# Reading a Mostly Helical Surface: Binder Substitutions Against Mini-circle Protein

How do you hold on to a surface where small nonpolar side chains sit right beside charged and polar ones? That is the problem posed by this site on the target, Mini-circle protein. A binder needs nonpolar contact for the greasy patches, yet it must also satisfy the charges around them.

Target sequence: MSRMTSLTMDEHGRPEPPQHGDETTSLFGFLDFLRATIRWKTEGLSTEQLHSTPLPTTMTLGGMVKHLAYVEDHWFCHVLSGGEPCSPWDAVEWQQDPDWDWNSAPDDDATQLRALWASAVETSRQRWVLFAAEHANPLDAPVERPVGGGTSARWVITHMIEEYARHCGHADLLREALDGVTGE

Starting binder sequence: SSSDEELSEKYSPEQLEAIAKARRYLKAIIELLENSPGGSASSLEIIIELIKKIFKLPEEHNIPLEDVLQ

The predicted pose of the binder on its target:
């Protein structure tokens, strides 16, 4: 039995990735750290601040929160679980608006955006528990993407880390430009 | 007890995989209950799905329920 492990929280309330453990523990440790980084970087902002464009880009922190909620649903509910996308994503006409997640973000206030994202993360965790129970070696399990074909669950989780890390970098700059808050 | 050795003598590889899967479903149910003590609608739906899967395994693989639930 390994040494007793406990969740270590940093000064921003983020769970630090465990330095030891199996591949699943490491991958989800980093994903959860990055999820918590997005929460930290958007915390305390008003609806107006979440939808502002303080840099020469159309990206907003509010759009990013909604986009990441969609990404959670797409990979965990739709792709990994083989199910239908959850609401509101199941009703979206993506051919008419491929960036609907970003473009519709201003329709939501801060409370709605935070709740949508938090709910998507919780559902993703539950869907992973179900998926992992189906397989003796869950990270090796084959996964069929709607576009791009076959891959593995390991690829999906690694891609989620890639998605969040890129947007955490964007969020760092947007937050600093908006109100001067810095840190990684 | 000695159930793993007894099971390997009684059951095919397919049946042994079904028993192992049932044990994973039970572990998943426990994990969901421990991580969501108030129970969300989505976590309850998943738990019910897992329970249904456990109870289907005896019929699908000709295994007594008590061997599935060990």
């Amino acid at each position: 039995m390994s040494r007793m492990t406990s969740l270590t929280m940093d000064e921003h309330g983020r769970p630090e990735p465990p330095q030891h453990g199996d591949e699943t523990t490491s991958l989800f440790g980093f994903l959860d750290f990055l999820r918590a980084t997005i929460r930290w970087k958007t915390e305390g902002l008003s609806t107006e601040q979440l939808h502002s464009t303080p840099l020469p880009t159309t990206m907003t922190l509010g759009g990013m929160v909604k986009h990441l909620a969609y990404v959670e649903d797409h990979w965990f509910c739709h792709v990994l679980s083989g199910g239908e996308p959850c609401s509101p994503w199941d009703a979206v006409e993506w051919q008419q608006d491929p960036d609907w997640d970003w473009n519709s973000a201003p329709d939501d206030d801060a409370t709605q955006l935070r709740a949508l994202w938090a709910s998507a993360v919780e559902t993703s965790r539950q869907r992973w528990v179900l998926f992992a129970a189906e397989h003796a070696n869950p990270l090796d399990a084959p996964v069929e993407r709607p576009v791009g074909g076959g891959t593995s669950a390991r690829w999906v989780i690694t891609h989620m880390i890639e998605e969040y890390a890129r947007h955490c970098g964007h969020a760092d700059l947007l937050r600093e430009a908006l109100d001067g808050v810095t840190g990684e | 007890s000695s159930s793993d050795e007894e099971l390997s003598e009684k059951y095919s590889p397919e049946q042994l995989e079904a028993i192992a899967k049932a044990r994973r479903y039970l572990k998943a149910i426990i994990e969901l209950l421990e991580n969501s003590p108030g129970g969300s609608a989505s976590s309850l739906e998943i738990i019910i799905e897992l329970i249904k899967k456990i109870f289907k395994l005896p019929e699908e693989h000709n295994i007594p329920l008590e061997d599935v639930l060990q």

Most of the site lies on target helices. Val129, Leu130, Ala132 and Ala133 supply the nonpolar surface, while Glu122, Arg125, Gln126 and Glu134 supply charge and polarity. The 70-residue binder meets them mainly with its second and third helices. In the starting model, binder Leu32 rests on target Gln126 and Val129, Ile46 and Leu50 cover Leu130, Arg24 hydrogen-bonds to the backbone of Ala133, and Lys53 pairs with Glu134.

Everything described here, shapes and rankings alike, comes from a structure prediction model, and no experiment has tested it. Each design below is compared with the parent sequence, meaning the best design up to that point.

## 1. K53R

Binder Lys53, on helix 3, forms a salt bridge with target Glu134. Does it matter which positive side chain does this job?

Hardly, according to the model: K53R ranks about level with the parent sequence, which stays in place. Arg53 forms the same salt bridge with Glu134. The likely reason is that both side chains are long and positively charged, which is what an acidic partner calls for.

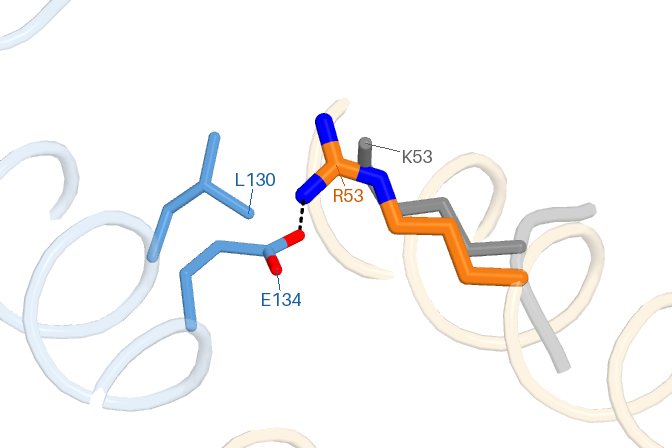
Close-up of K53R near target Leu130 and Glu134, with the old side chain gray, the new one orange and the target's residues blue. These views use one predicted model apiece and draw its polar contacts as dashes; the text follows the consensus of the predictions, so the two can differ.

## 2. Y25K and L50I

Binder Tyr25, on helix 2, lies against target Ala133 and Glu134 and hydrogen-bonds to Glu134. Leu50, on helix 3, covers Leu130. What happens if Tyr25 becomes lysine while Leu50 becomes isoleucine?

This design ranks far worse, and the parent sequence is kept. The model no longer settles on a reliable placement for the binder, so the new contacts cannot be read. Lysine does offer a charge to Glu134, but it lacks tyrosine's aromatic ring, which may be part of the loss. The two substitutions are not separated here.

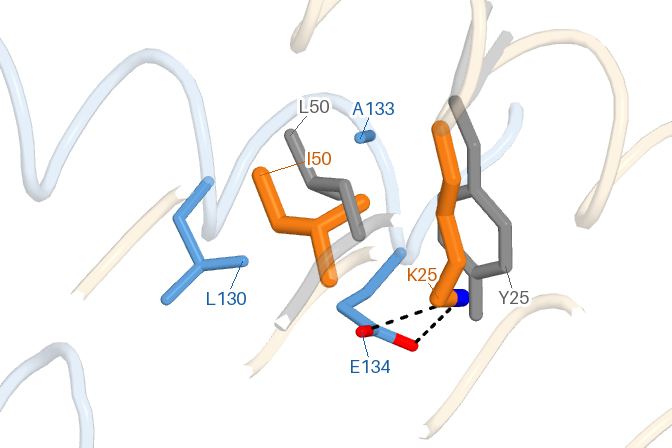
Close-up of Y25K and L50I near target Leu130, Ala133 and Glu134.

## 3. Y25H and E49D

Histidine is also aromatic, though smaller than tyrosine. Can it take over at position 25, where Tyr25 touches target Ala133 and Glu134, if Glu49, which only grazes Leu130, is shortened to aspartate as well?

The pair is expected to be a weaker binder, so the parent sequence carries on. His25 still contacts Ala133 and hydrogen-bonds to Glu134, but Asp49 loses its slight contact. Elsewhere, Lys21 moves against Glu134, while Ser40 and Ile46 let go of Gln126. Those losses around Gln126 may explain the drop, though the design does not show which substitution causes them.

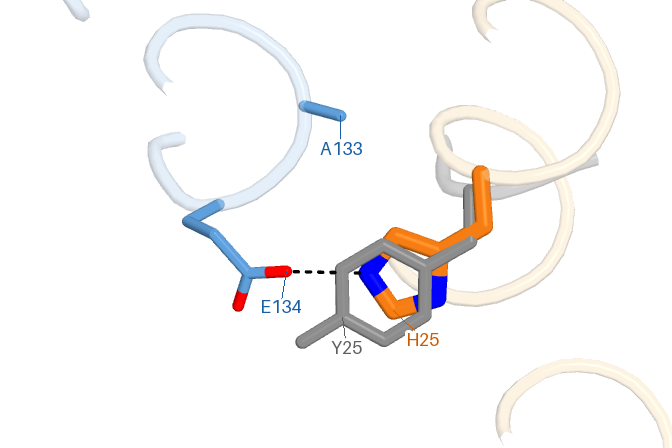
Close-up of Y25H near target Ala133 and Glu134.

## 4. E31D and L50V

Both substitutions shorten a side chain. Glu31, on helix 2, rests on target Val129, and Leu50 covers Leu130. How much reach can the binder give up?

Predicted affinity falls, and the parent sequence remains. Asp31 keeps its contact with Val129, but Val50 merely brushes Leu130. Hydrogen bonds to Gln126 are reshuffled among the nearby serines, Tyr25 gains contact with Leu130, and Arg24 loses His135. Valine's smaller size probably leaves Leu130 less well covered, although the pair cannot prove that this decides the result.

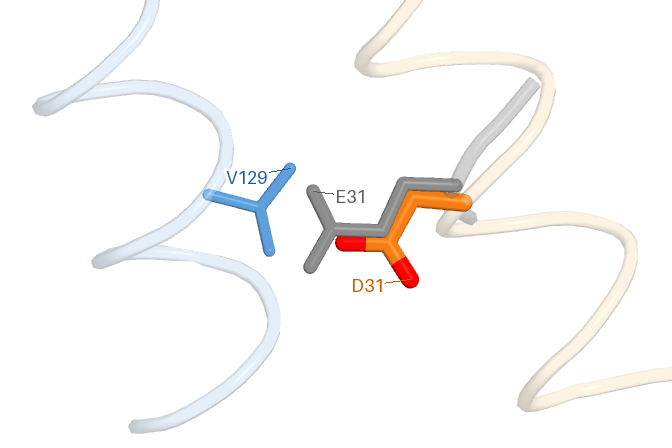
Close-up of E31D near target Val129.

## 5. L50F and K53N

Now position 50 grows while position 53 loses its charge. With Leu50 on target Leu130 and Lys53 paired with Glu134, can a large aromatic ring make up for a missing salt bridge?

Not in this model: the design ranks far worse and is set aside. The predicted placement is too uncertain to say what Phe50 or Asn53 touches. Asparagine is neutral, so it cannot replace the salt bridge, and phenylalanine's bulk may be hard to fit. How much each contributes is still open.

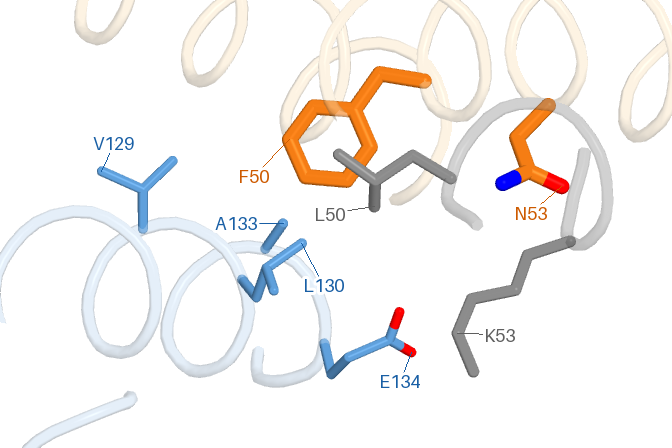
Close-up of L50F and K53N near target Val129, Leu130, Ala133 and Glu134.

## 6. K53N

What does the asparagine do by itself, when the only direct loss is the salt bridge between Lys53 and target Glu134?

The design ranks worse, though not as drastically as the previous pair, and the parent sequence stays. Asn53 makes no lasting contact with the target. Lys21 shifts against Glu134, and Ser36 loses its hydrogen bond to Glu122. Since arginine holds the ranking level here and asparagine does not, positive charge is the likely requirement.

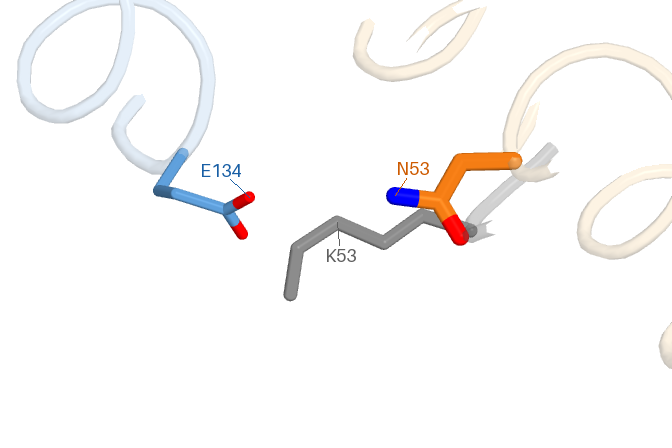
Close-up of K53N near target Glu134.

## 7. E31D and L32Y

Leu32 sits on target Gln126 and Val129, beside Glu31 on Val129. Would a tyrosine at 32, able to hydrogen-bond as well as pack, improve on leucine when position 31 is shortened to aspartate?

The model expects a weaker binder, and the parent sequence is retained. Tyr32 does hydrogen-bond to Gln126 and still touches Val129, but Asp31 loses its contact. The whole binder shifts, and Arg24, Ser36 and Ser40 each lose a contact. Tyrosine's extra size may force that movement, though Asp31 changes at the same time.

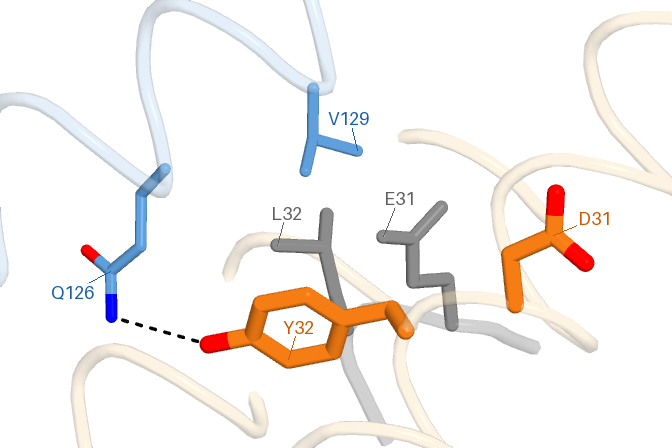
Close-up of L32Y and E31D near target Gln126 and Val129.

## 8. N35I

Asn35, near the end of helix 2, has no steady contact with the target. What if this polar side chain becomes a nonpolar one?

This design ranks better and becomes the new parent sequence. Ile35 now lies against target Glu122, Arg125 and Gln126. In exchange, Ser40 and Ser42 give up hydrogen bonds to Gln126, and Ile46 loses its contact there. The gain probably comes from the larger nonpolar side chain covering surface that asparagine left open.

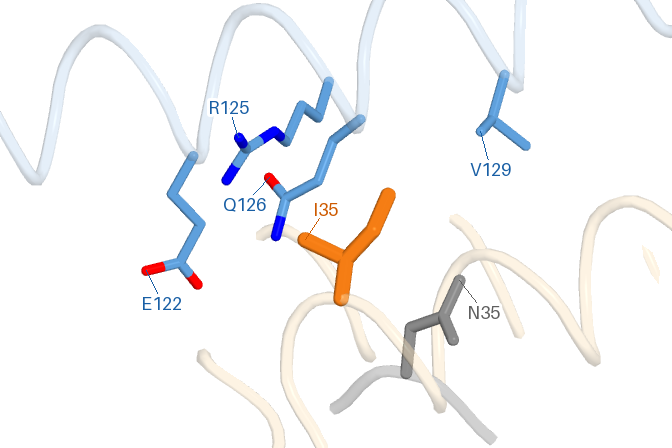
Close-up of N35I near target Glu122, Arg125, Gln126 and Val129.

## 9. S1G and P58V

Neither Ser1, in the loop at the start of the chain, nor Pro58, at the far end of helix 3, touches the target. Can substitutions this remote change the ranking?

They leave it about where it was, and the parent sequence is unchanged. Gly1 and Val58 make no steady contact either, which fits the flat result.

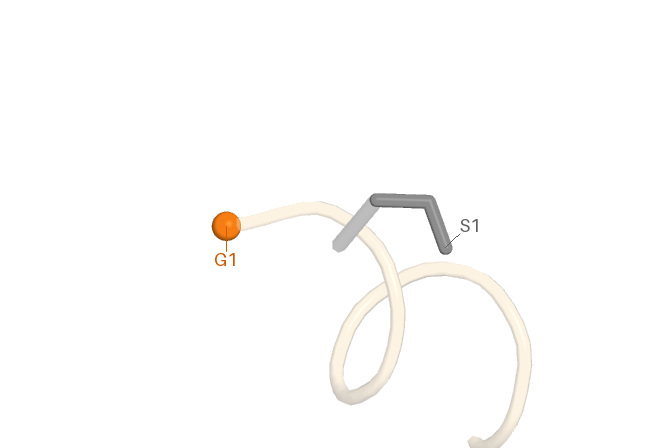
Close-up of S1G, with the old binder laid onto the new pose and no target residue near enough to be drawn.

## 10. R24K and E34K

Arg24 hydrogen-bonds to the backbone of target Ala133 and rests on that residue, while Glu34 touches nothing steadily. Is lysine a fair substitute at both places?

Predicted affinity falls, so the parent sequence holds. Lys24 still contacts Ala133 and now bonds to the backbone of Ala132 and His135. Lys34 remains without a target contact. Serines 36, 42 and 43 gain contacts with Gln126, but Lys21 loses its salt bridge with Glu134. That lost charge pairing may outweigh the gains, though neither substitution can be singled out.

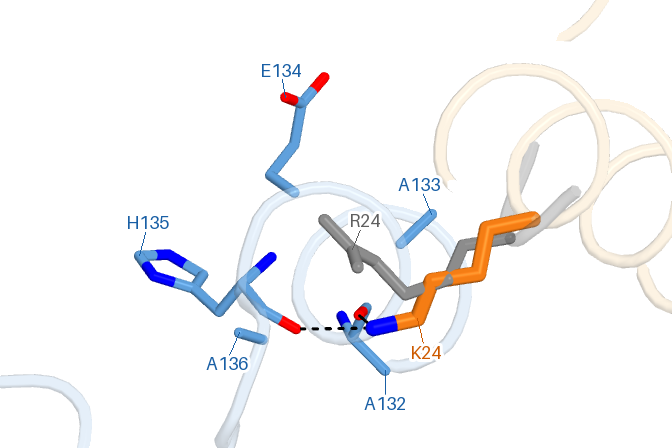
Close-up of R24K near target Ala132, Ala133, Glu134, His135 and Ala136.

## 11. K27Q and L50Q

In the current parent sequence Leu50 only skims target Leu130, and Lys27 has no steady contact. Should a position facing a leucine ever be polar?

Here the model says it can be: the pair ranks better and becomes the parent sequence. Gln50 makes fuller contact with Leu130, Gln27 comes just within reach of Met1, and Ser43 gains a hydrogen bond to Gln126. Glutamine is long enough to lay its carbon chain on a nonpolar neighbor, which may be why it suits position 50. The credit belongs to the pair, since neither substitution is tried alone.

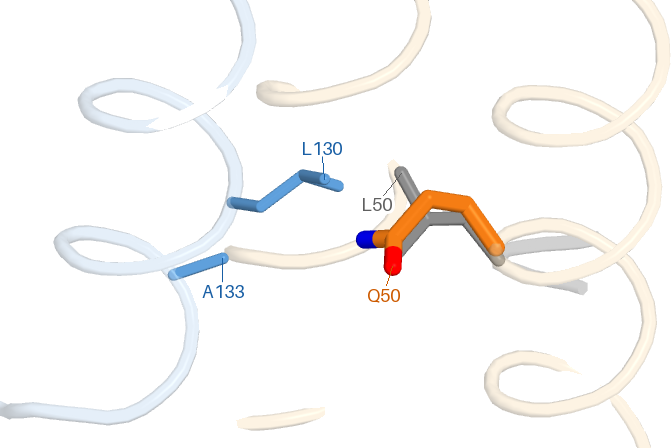
Close-up of L50Q near target Leu130 and Ala133.

## 12. I35M

Ile35 rests on target Arg125 and Gln126. Methionine is also nonpolar, and longer. Does more reach help?

The design is expected to be a weaker binder, and isoleucine stays. Met35 keeps both contacts and adds Val129, so the direct contacts do not explain the drop. One possible cost is Ser36's lost hydrogen bond to Glu122.

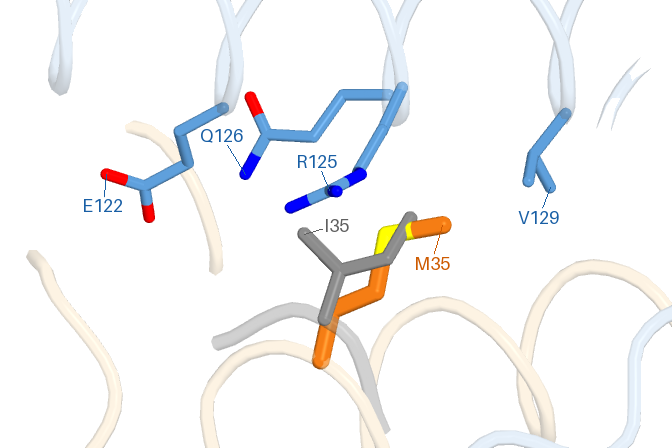
Close-up of I35M near target Glu122, Arg125, Gln126 and Val129.

## 13. E31A

Glu31 touches target Val129, a nonpolar residue that has no use for its charge. What if the side chain is cut back to alanine?

The ranking barely moves, and the parent sequence is kept. Ala31 still rests on Val129. The charge at this position appears to add little.

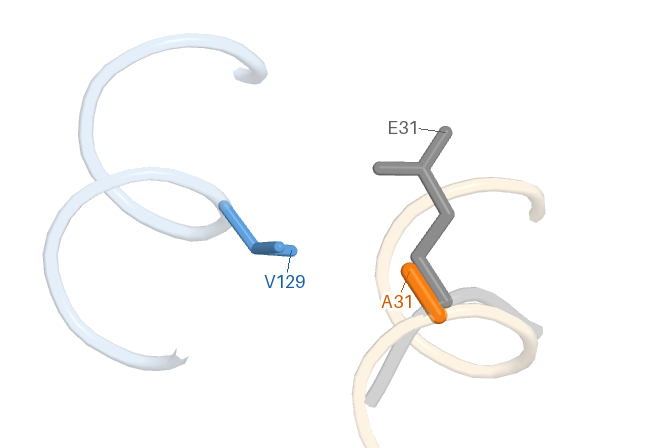
Close-up of E31A near target Val129.

## 14. E31H and L32S

Leu32 covers target Gln126 and Val129, with Glu31 next to it on Val129. Can serine's hydrogen bonding replace leucine's bulk if histidine takes position 31?

The design ranks far worse and is dropped. His31 keeps to Val129, and Ser32 hydrogen-bonds to Gln126 through both its side chain and its backbone. Yet Val129 loses its contact with position 32, Ile35 loses Gln126, and so does Ser43. Serine is small and polar, so the missing nonpolar bulk is a likely cause, with histidine's share unknown.

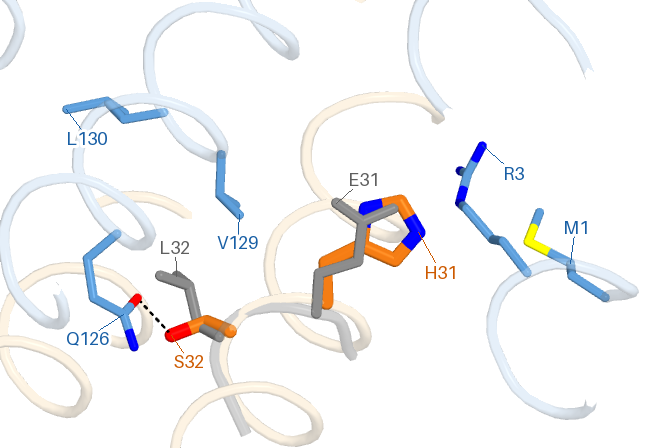
Close-up of L32S and E31H near target Met1, Arg3, Gln126, Val129 and Leu130.

## 15. L32Q

Glutamine is closer to leucine in size than serine is. With Leu32 on target Gln126 and Val129, is size enough?

This single substitution also ranks far worse, so leucine remains. Gln32 touches the same two residues and even adds a hydrogen bond to the backbone of Gln126, while Ser43 loses its own bond there. The likely problem is polarity: an amide now sits where a nonpolar side chain met Val129.

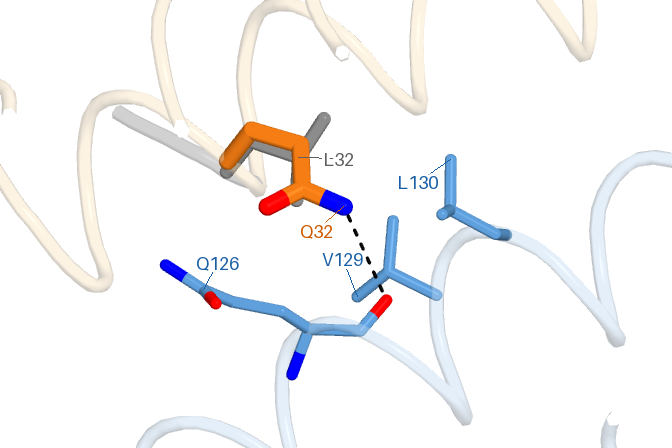
Close-up of L32Q near target Gln126, Val129 and Leu130.

## 16. R24N and E31K

Arg24 hydrogen-bonds to the backbone of target Ala133 and His135 and rests on Ala133. Glu31 lies on Val129. What if the first becomes short and neutral while the second switches charge?

Predicted affinity falls steeply, and the parent sequence stands. Asn24 just grazes Ala133 and His135, without the hydrogen bonds, whereas Lys31 still rests on Val129. Asparagine is probably too short to do arginine's work, though the charge switch may also contribute.

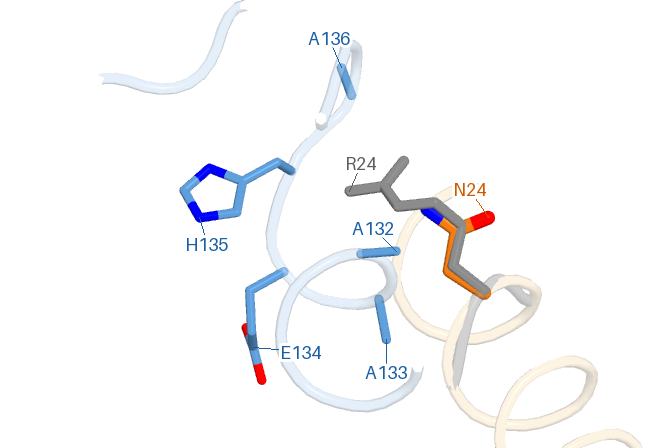
Close-up of R24N near target Ala132, Ala133, Glu134, His135 and Ala136.

## 17. Y25H and I46M

Histidine returns at position 25, where Tyr25 contacts target Ala133 and Glu134. This time its partner is methionine in place of Ile46, which covers Leu130. Does the new setting matter?

It seems to: the pair ranks better and becomes the parent sequence. His25 keeps Ala133 but gives up Glu134, and Ser43 loses its bond to Gln126. Met46 touches Gln126 as well as Leu130, and its longer nonpolar side chain may account for the gain. Neither substitution is tested alone in this background.

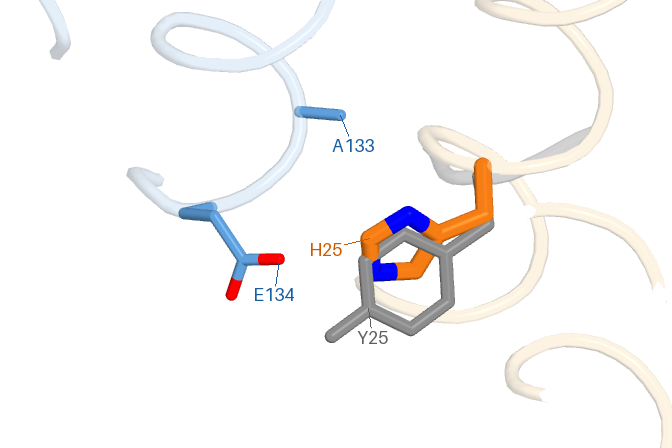
Close-up of Y25H near target Ala133 and Glu134.

## 18. I35V and Q50N

Each substitution trims a side chain while keeping its character. Ile35 rests on target Arg125 and Gln126, and Gln50 on Leu130. Is the character enough?

The design ranks far worse, and the parent sequence is kept. Val35 holds the same two contacts, but Asn50 only skims Leu130 and Ala133. New hydrogen bonds from His25 to Glu134 and from Ser36 to Gln126 do not rescue it. Reduced size is the probable cause, though the blame cannot be divided between the two.

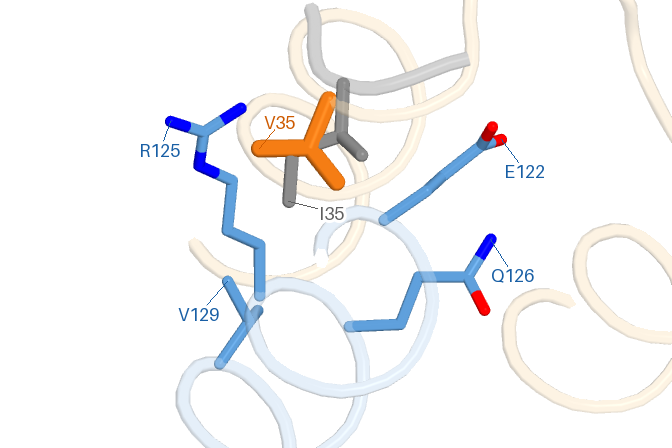
Close-up of I35V near target Glu122, Arg125, Gln126 and Val129.

## The best design

The best design overall is the parent sequence left after these comparisons. It carries N35I, K27Q, L50Q, Y25H and I46M, and it ranks far better than the starting binder.

Final binder sequence: SSSDEELSEKYSPEQLEAIAKARRHLQAIIELLEISPGGSASSLEMIIEQIKKIFKLPEEHNIPLEDVLQ

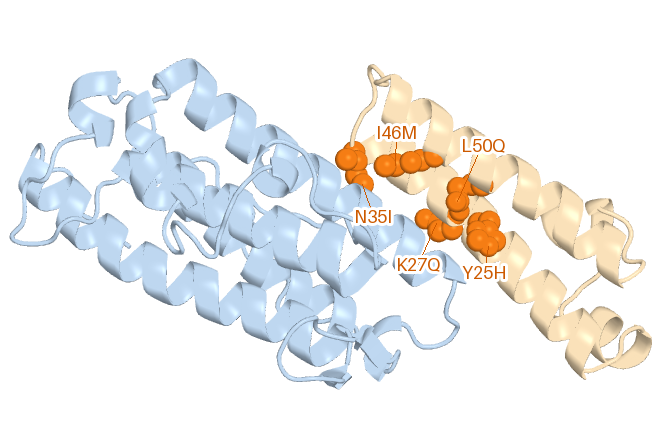
The whole final complex, with the target pale blue, the binder pale orange and the side chains that differ from the start shown as orange spheres.

## What this target wants from a binder

The predictions favor a nonpolar center with positive charge beside it. The clearest position is binder 32, facing target Gln126 and Val129. It favors leucine: glutamine alone costs a great deal, and the designs with serine or tyrosine also fall, even with new hydrogen bonds. Position 35 favors isoleucine over asparagine or methionine, and valine appears only in a losing pair.

Near target Glu134, position 53 wants a positive charge. Lysine and arginine rank alike, while asparagine costs affinity in the model. Position 24 seems to favor arginine, which reaches the backbone of Ala133 and His135, but lysine and asparagine were tried there only alongside other substitutions.

Over target Leu130, the best design uses Gln50 and Met46. Smaller or bulkier replacements at 50 appear in weaker designs, always in pairs, so the preference for glutamine is tentative. Histidine at 25 loses in one pairing and wins in another, so its value seems to depend on its surroundings. Position 31 tolerates alanine, which suggests that its charge is not essential.

What the predictions advise against is trading nonpolar contact at position 32 for hydrogen bonds, removing the charge that faces Glu134, or judging a substitution by its contacts alone, since several weaker designs keep or even add them.